Researcher: The target is an HTH luxR-type domain-containing protein from Anaerolineaceae: MTQSCLQTTHRNSTLSPAKKTTLTRRQYQCLQLTAAGLTANAIAHRLEISERMVRAHLRDARLRLDARSTAEAVYLALKQNLLE

The starting nanobody is: QVQLVESGGGSVQAGGSLRLSCAASGYTASKYATGWFRQAPGKEREGVAALDGGIGITYYADSVKGRFTVSLDNAKNTVYLQMNSLKPEDTALYYCAAVLDLDTFYSWRHGYDYWGQGTQVTVSA

Modeller: Every structure and outcome here comes from computational prediction, not measurement.

Researcher: Numbering sequentially along each chain, what does the binder mutation p.Ile55Val do to affinity?

Modeller: It leaves predicted affinity about the same. In CDR2, both residues rest against target Tyr28, Gln29, Gln32 and Leu33 and make a backbone hydrogen bond to Arg46, so isoleucine's extra carbon seems dispensable. The starting design remains the running best.

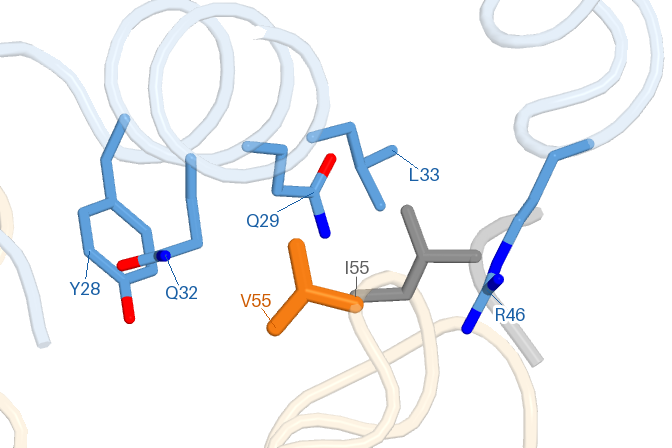
The p.Ile55Val site, with the old side chain gray, the new one orange, and target Tyr28, Gln29, Gln32, Leu33 and Arg46 blue. Here and below, any dashes link polar atoms that lie close in one sampled model; some don't hold up in repeat predictions, and the text doesn't count them.

Researcher: Does p.Tyr112Thr sacrifice binding strength?

Modeller: Yes, predicted strength falls sharply. Tyr112 in CDR3 only grazes target Arg25, yet the threonine candidate cannot be placed reliably. That faint contact doesn't explain the loss; perhaps the ring supports the loop.

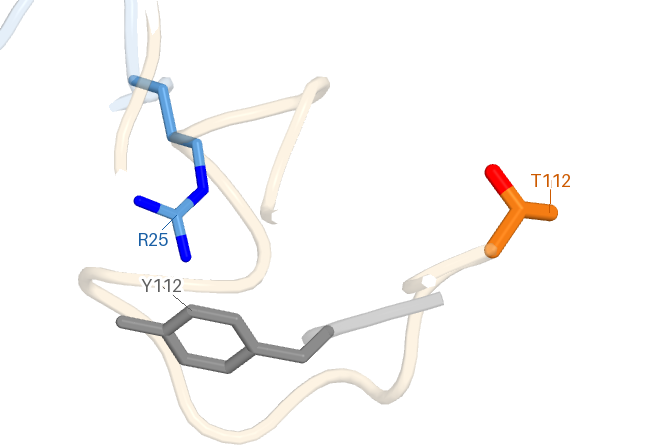
Mutation p.Tyr112Thr, overlaid on the earlier pose, with target Arg25.

Researcher: Would p.Ile55Arg be a step backward?

Modeller: Yes, modelled binding worsens greatly, and no dependable pose emerges. A long, positive side chain probably suits neither the partly hydrophobic patch that isoleucine covers nor the nearby target Arg46.

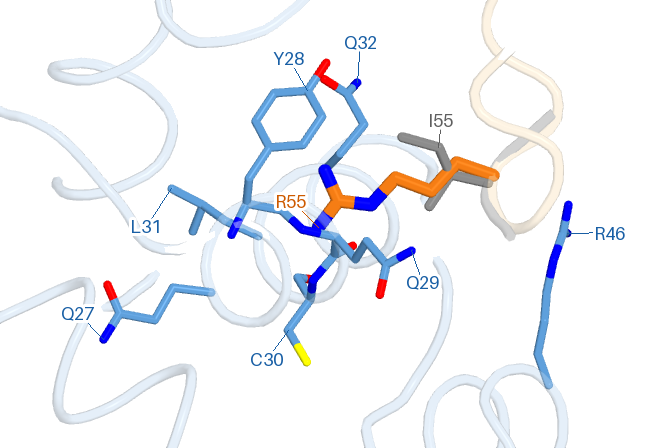
Mutation p.Ile55Arg, overlaid on the earlier pose, with target Tyr28, Gln29, Gln32 and Arg46.

Researcher: Is binding preserved, improved, or reduced following p.Lys31Asn, p.Gly54Glu and p.Phe105Ser?

Modeller: Roughly preserved, in the prediction, with a shifted pose. Position 31 in CDR1 trades a salt bridge with target Glu48 for a backbone hydrogen bond to Arg25. Position 54 in CDR2 trades its backbone bond to target Arg46 for salt bridges with Arg25 and Arg26, plus contacts with Gln29 and Leu47. In CDR3, Phe105 lies against target Thr22, Thr24 and Arg64, while serine keeps only Thr22. Gains and losses may cancel, and the candidate is not kept.

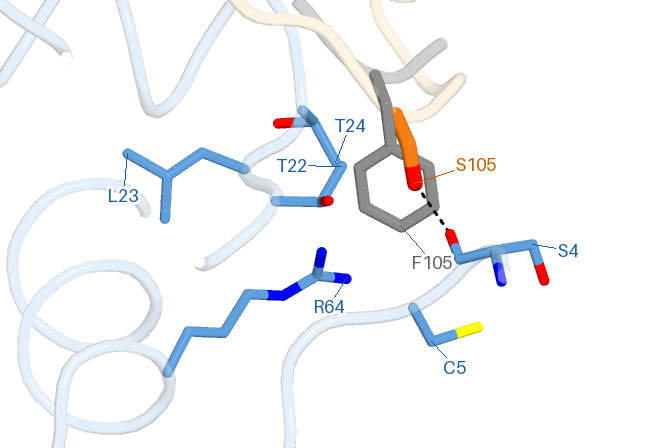
Mutation p.Phe105Ser, with target Thr22, Leu23, Thr24 and Arg64.

Researcher: What do p.Gly54Trp, p.Ile55Gln and p.Phe105Gln do to affinity?

Modeller: They greatly reduce predicted affinity and leave the pose uncertain. Tryptophan may crowd the turn near target Arg46, while the glutamines replace hydrophobic contact residues with polar ones. No single mutation can be blamed.

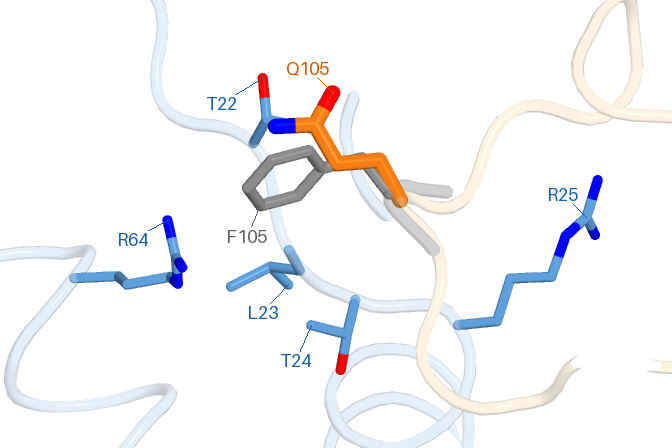
Mutation p.Phe105Gln, overlaid on the earlier pose, with target Thr22, Thr24 and Arg64.

Researcher: Does p.Phe105Asn sacrifice binding strength?

Modeller: Yes, computed strength drops, with no reliable placement. Losing the ring's contacts with target Thr22, Thr24 and Arg64 may matter when nothing compensates; the tolerated serine comes with other mutations.

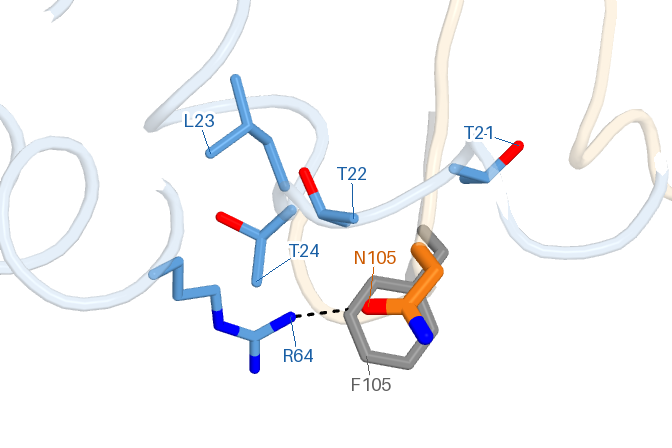
Mutation p.Phe105Asn, with target Thr22, Thr24 and Arg64.

Researcher: Would p.Ala33Pro be a step backward?

Modeller: No, a predicted step forward. Both alanine and proline at this CDR1 position merely brush target Arg25, but binder Thr104 gains a hydrogen bond to that arginine. Proline restricts the backbone and may settle the neighbouring loops. This candidate becomes the running best.

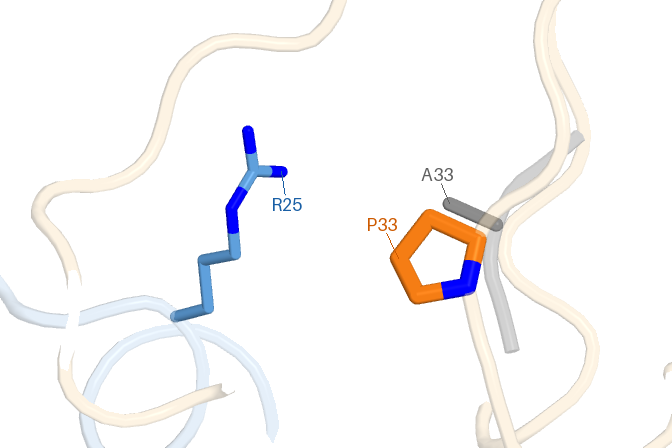
Mutation p.Ala33Pro, with target Arg25.

Researcher: With Pro33 in place, is binding preserved, improved, or reduced following p.Gly54Glu?

Modeller: Greatly reduced, by prediction. Gly54 makes a backbone hydrogen bond to target Arg46, whereas the glutamate candidate has no trustworthy pose. Given its earlier salt bridges, glutamate apparently needs accompanying changes to fit.

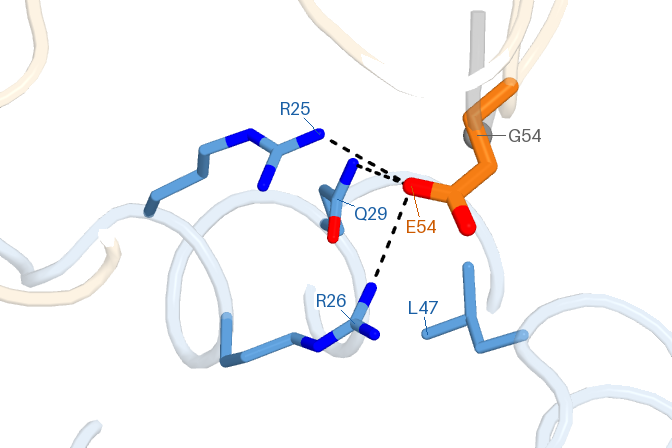
Mutation p.Gly54Glu, with target Arg25, Arg26, Gln29 and Leu47.

Researcher: What does p.Lys31Asn alone do to affinity?

Modeller: It lowers expected affinity steeply, and the pose becomes uncertain. Neutral asparagine cannot replace lysine's salt bridge with target Glu48. That bridge probably matters in this pose, although the earlier shifted one manages without it.

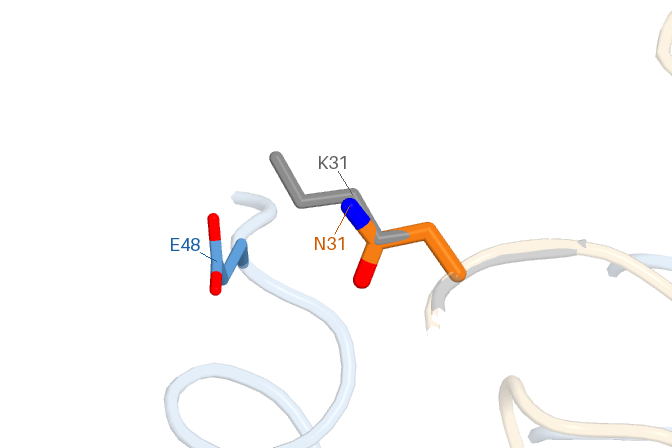
Mutation p.Lys31Asn, overlaid on the earlier pose, with target Glu48.

Researcher: Do p.Lys31Asn, p.Tyr32His and p.Asp113Asn together sacrifice binding strength?

Modeller: Yes, much predicted strength is lost, along with any reliable pose. Neither Tyr32 in CDR1 nor Asp113 in CDR3 steadily touches the target beforehand. Removing Lys31's charge could be enough, since that mutation also does badly alone.

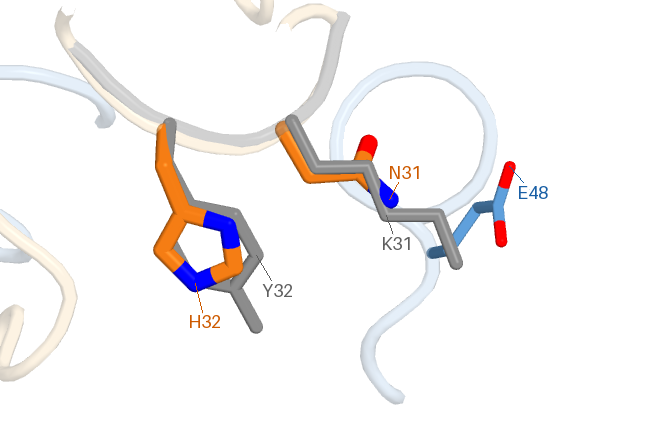
Mutations p.Lys31Asn and p.Tyr32His, overlaid on the earlier pose, with target Glu48.

Researcher: Would p.Tyr32His, p.Gly54Glu and p.Phe105Pro be a step backward?

Modeller: No, a large step forward in modelled binding. The pose shifts, and His32 lies against target Arg25 and hydrogen-bonds to it, where tyrosine has no steady contact. Glu54 exchanges glycine's bond to target Arg46 for salt bridges with Arg25 and Arg26, a hydrogen bond to Gln29 and contact with Leu47. Pro105 only skims target Thr21 and Leu23, giving up phenylalanine's packing against Thr22, Leu23 and Arg64.

Binder Pro33 now presses against target Arg25, and binder Lys31 swaps its salt bridge for a backbone bond to that arginine. The gain plausibly comes from surrounding Arg25 and complementing its charge, though this candidate isolates no mutation. All three join Pro33 in the running best.

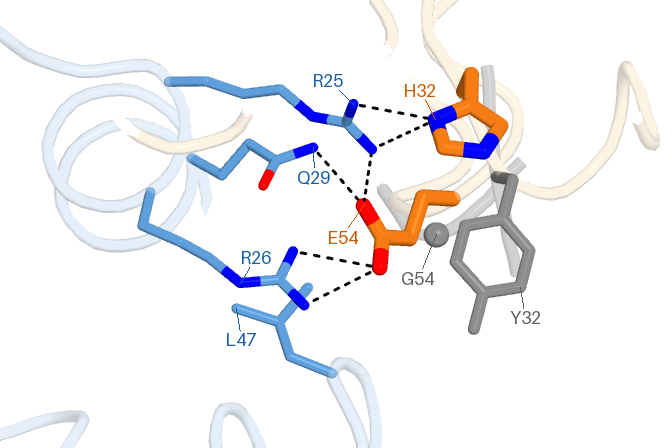
Mutations p.Gly54Glu and p.Tyr32His, with target Arg25, Arg26, Gln29 and Leu47.

Researcher: Is binding preserved, improved, or reduced following p.Pro33Thr?

Modeller: Predicted binding is much reduced. Threonine loses proline's contact with target Arg25, and binder Lys31 and His32 also release that arginine, although the salt bridge to target Glu48 returns. Proline seems to hold CDR1 in position.

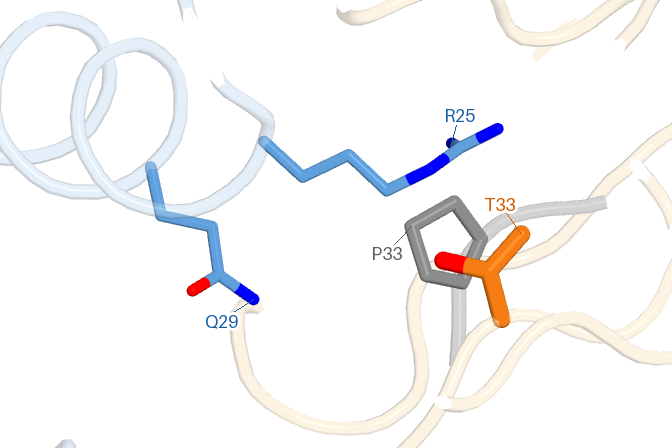
Mutation p.Pro33Thr, with target Arg25 and Gln29.

Researcher: What does p.Pro105Asp do to affinity?

Modeller: It reduces computed affinity. Proline hardly reaches the target, while aspartate hydrogen-bonds to target Thr22 and forms a salt bridge with Arg64. These added contacts don't explain the decline; proline's effect on loop shape may matter more.

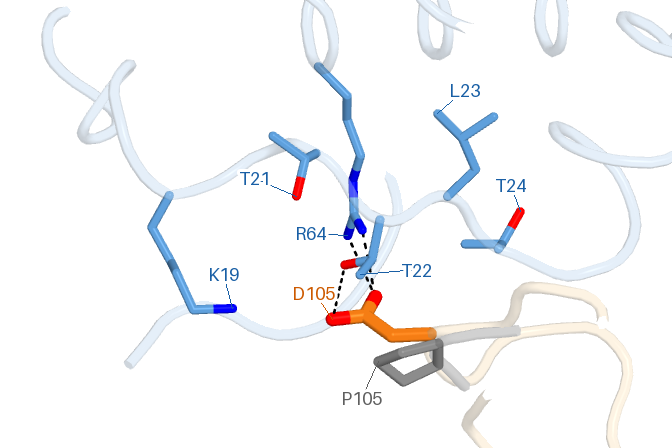
Mutation p.Pro105Asp, with target Thr21, Thr22, Leu23 and Arg64.

Researcher: Does the reversion p.His32Tyr sacrifice binding strength?

Modeller: Yes, predicted strength drops heavily. Histidine's hydrogen bond and packing with target Arg25 give way to a glancing touch, and binder Val99 loses its backbone bond to that arginine. This isolates His32 as important in the running best, perhaps because its smaller ring fits better.

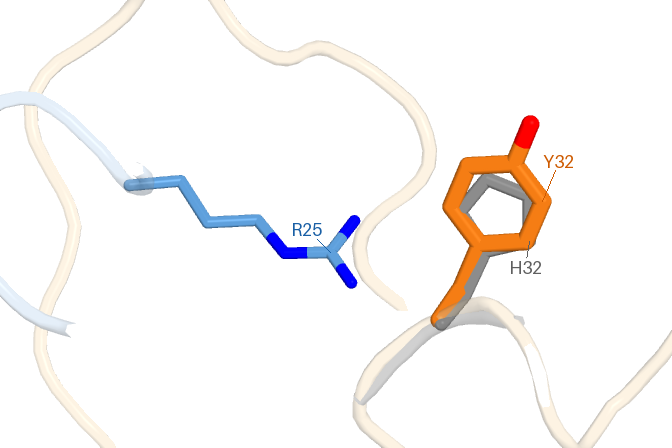
Mutation p.His32Tyr, with the old binder overlaid on the new pose beside target Arg25.

Researcher: Would p.Pro33Val be a step backward?

Modeller: Yes, modelled binding is far worse. Valine still sits against target Arg25, but binder His32 loses its hold there, and binder Tyr59 stops packing against target Gln32. As with threonine, this suggests that proline positions His32 in a way that hydrophobic contact alone cannot.

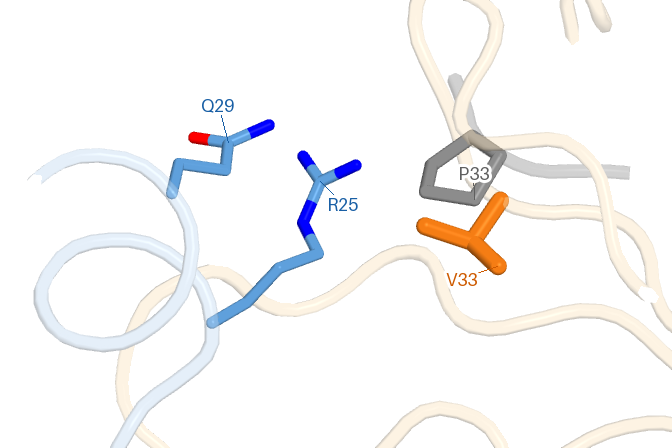
Mutation p.Pro33Val, with target Arg25 and Gln29.

Researcher: Is binding preserved, improved, or reduced following p.Leu100Thr, p.Asp101Gly and p.Tyr106Phe in CDR3?

Modeller: Sharply reduced, by prediction. Position 100 keeps its backbone bond to target Arg25, and Gly101 adds one where aspartate only grazes. Phe106 retains tyrosine's backbone pairing with target Leu23 and its packing against Arg25 and Tyr28. Binder Val99 loses a hydrogen bond, while Tyr59 and Thr104 gain bonds. The contacts offer no clear explanation, though glycine might loosen the loop.

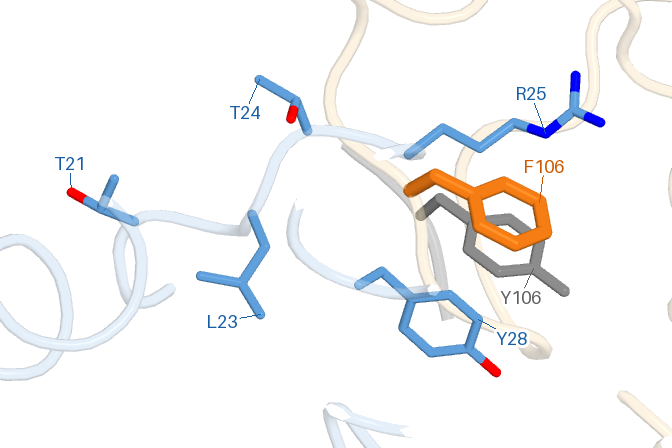
Mutation p.Tyr106Phe, with target Leu23, Arg25 and Tyr28.

Researcher: What do p.Leu100Ser, p.Asp103His and p.Tyr106Ile do to affinity?

Modeller: They cut predicted affinity severely, leaving no dependable pose. Beforehand, Leu100's backbone bonds to target Arg25, Asp103 brushes target Thr24, and Tyr106 lies against target Arg25 and Tyr28. Losing the aromatic ring or reshaping CDR3 could be responsible, but the effects cannot be separated.

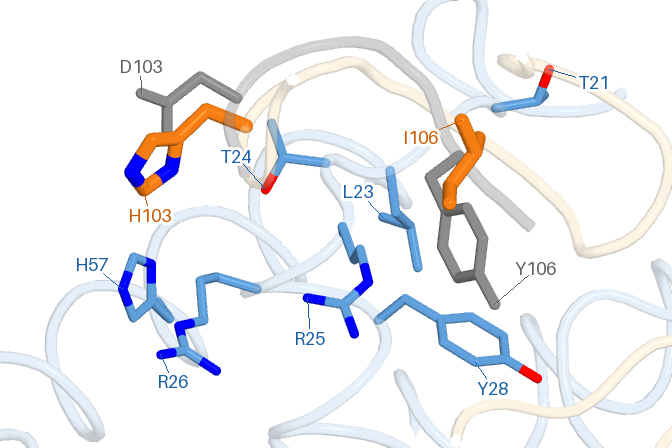
Mutations p.Tyr106Ile and p.Asp103His, with target Leu23, Thr24, Arg25 and Tyr28.

Researcher: Which candidate is best overall?

Modeller: The one carrying p.Tyr32His, p.Ala33Pro, p.Gly54Glu and p.Phe105Pro, predicted to bind far better than the start: QVQLVESGGGSVQAGGSLRLSCAASGYTASKHPTGWFRQAPGKEREGVAALDGEIGITYYADSVKGRFTVSLDNAKNTVYLQMNSLKPEDTALYYCAAVLDLDTPYSWRHGYDYWGQGTQVTVSA

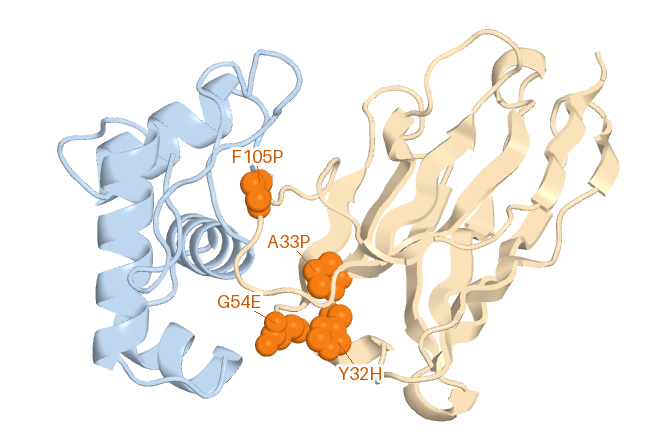
The final complex, with the target pale blue, the binder pale orange and side chains that differ from the start as orange spheres.

Researcher: What does this target want from a binder?

Modeller: The predictions favor surrounding target Arg25. The binder does this with a compact, hydrogen-bonding ring at His32, a rigid Pro33 and an acidic Glu54, which also reaches target Arg26 but is favored only in combination. In CDR3, the backbones of Val99, Leu100 and Leu102 bond to the same arginine, while aromatic Tyr106 lies against it and target Tyr28.

They also favor a branched hydrophobic residue at binder position 55, beside target Gln29, Gln32 and Leu33, and proline over aspartate at 105. They disfavor arginine at 55, threonine at 112, threonine or valine at 33, restoring Tyr32, removing Lys31's charge without compensation, and both combined changes to CDR3 positions 100 through 106. Loop shape appears to matter as much as added contacts.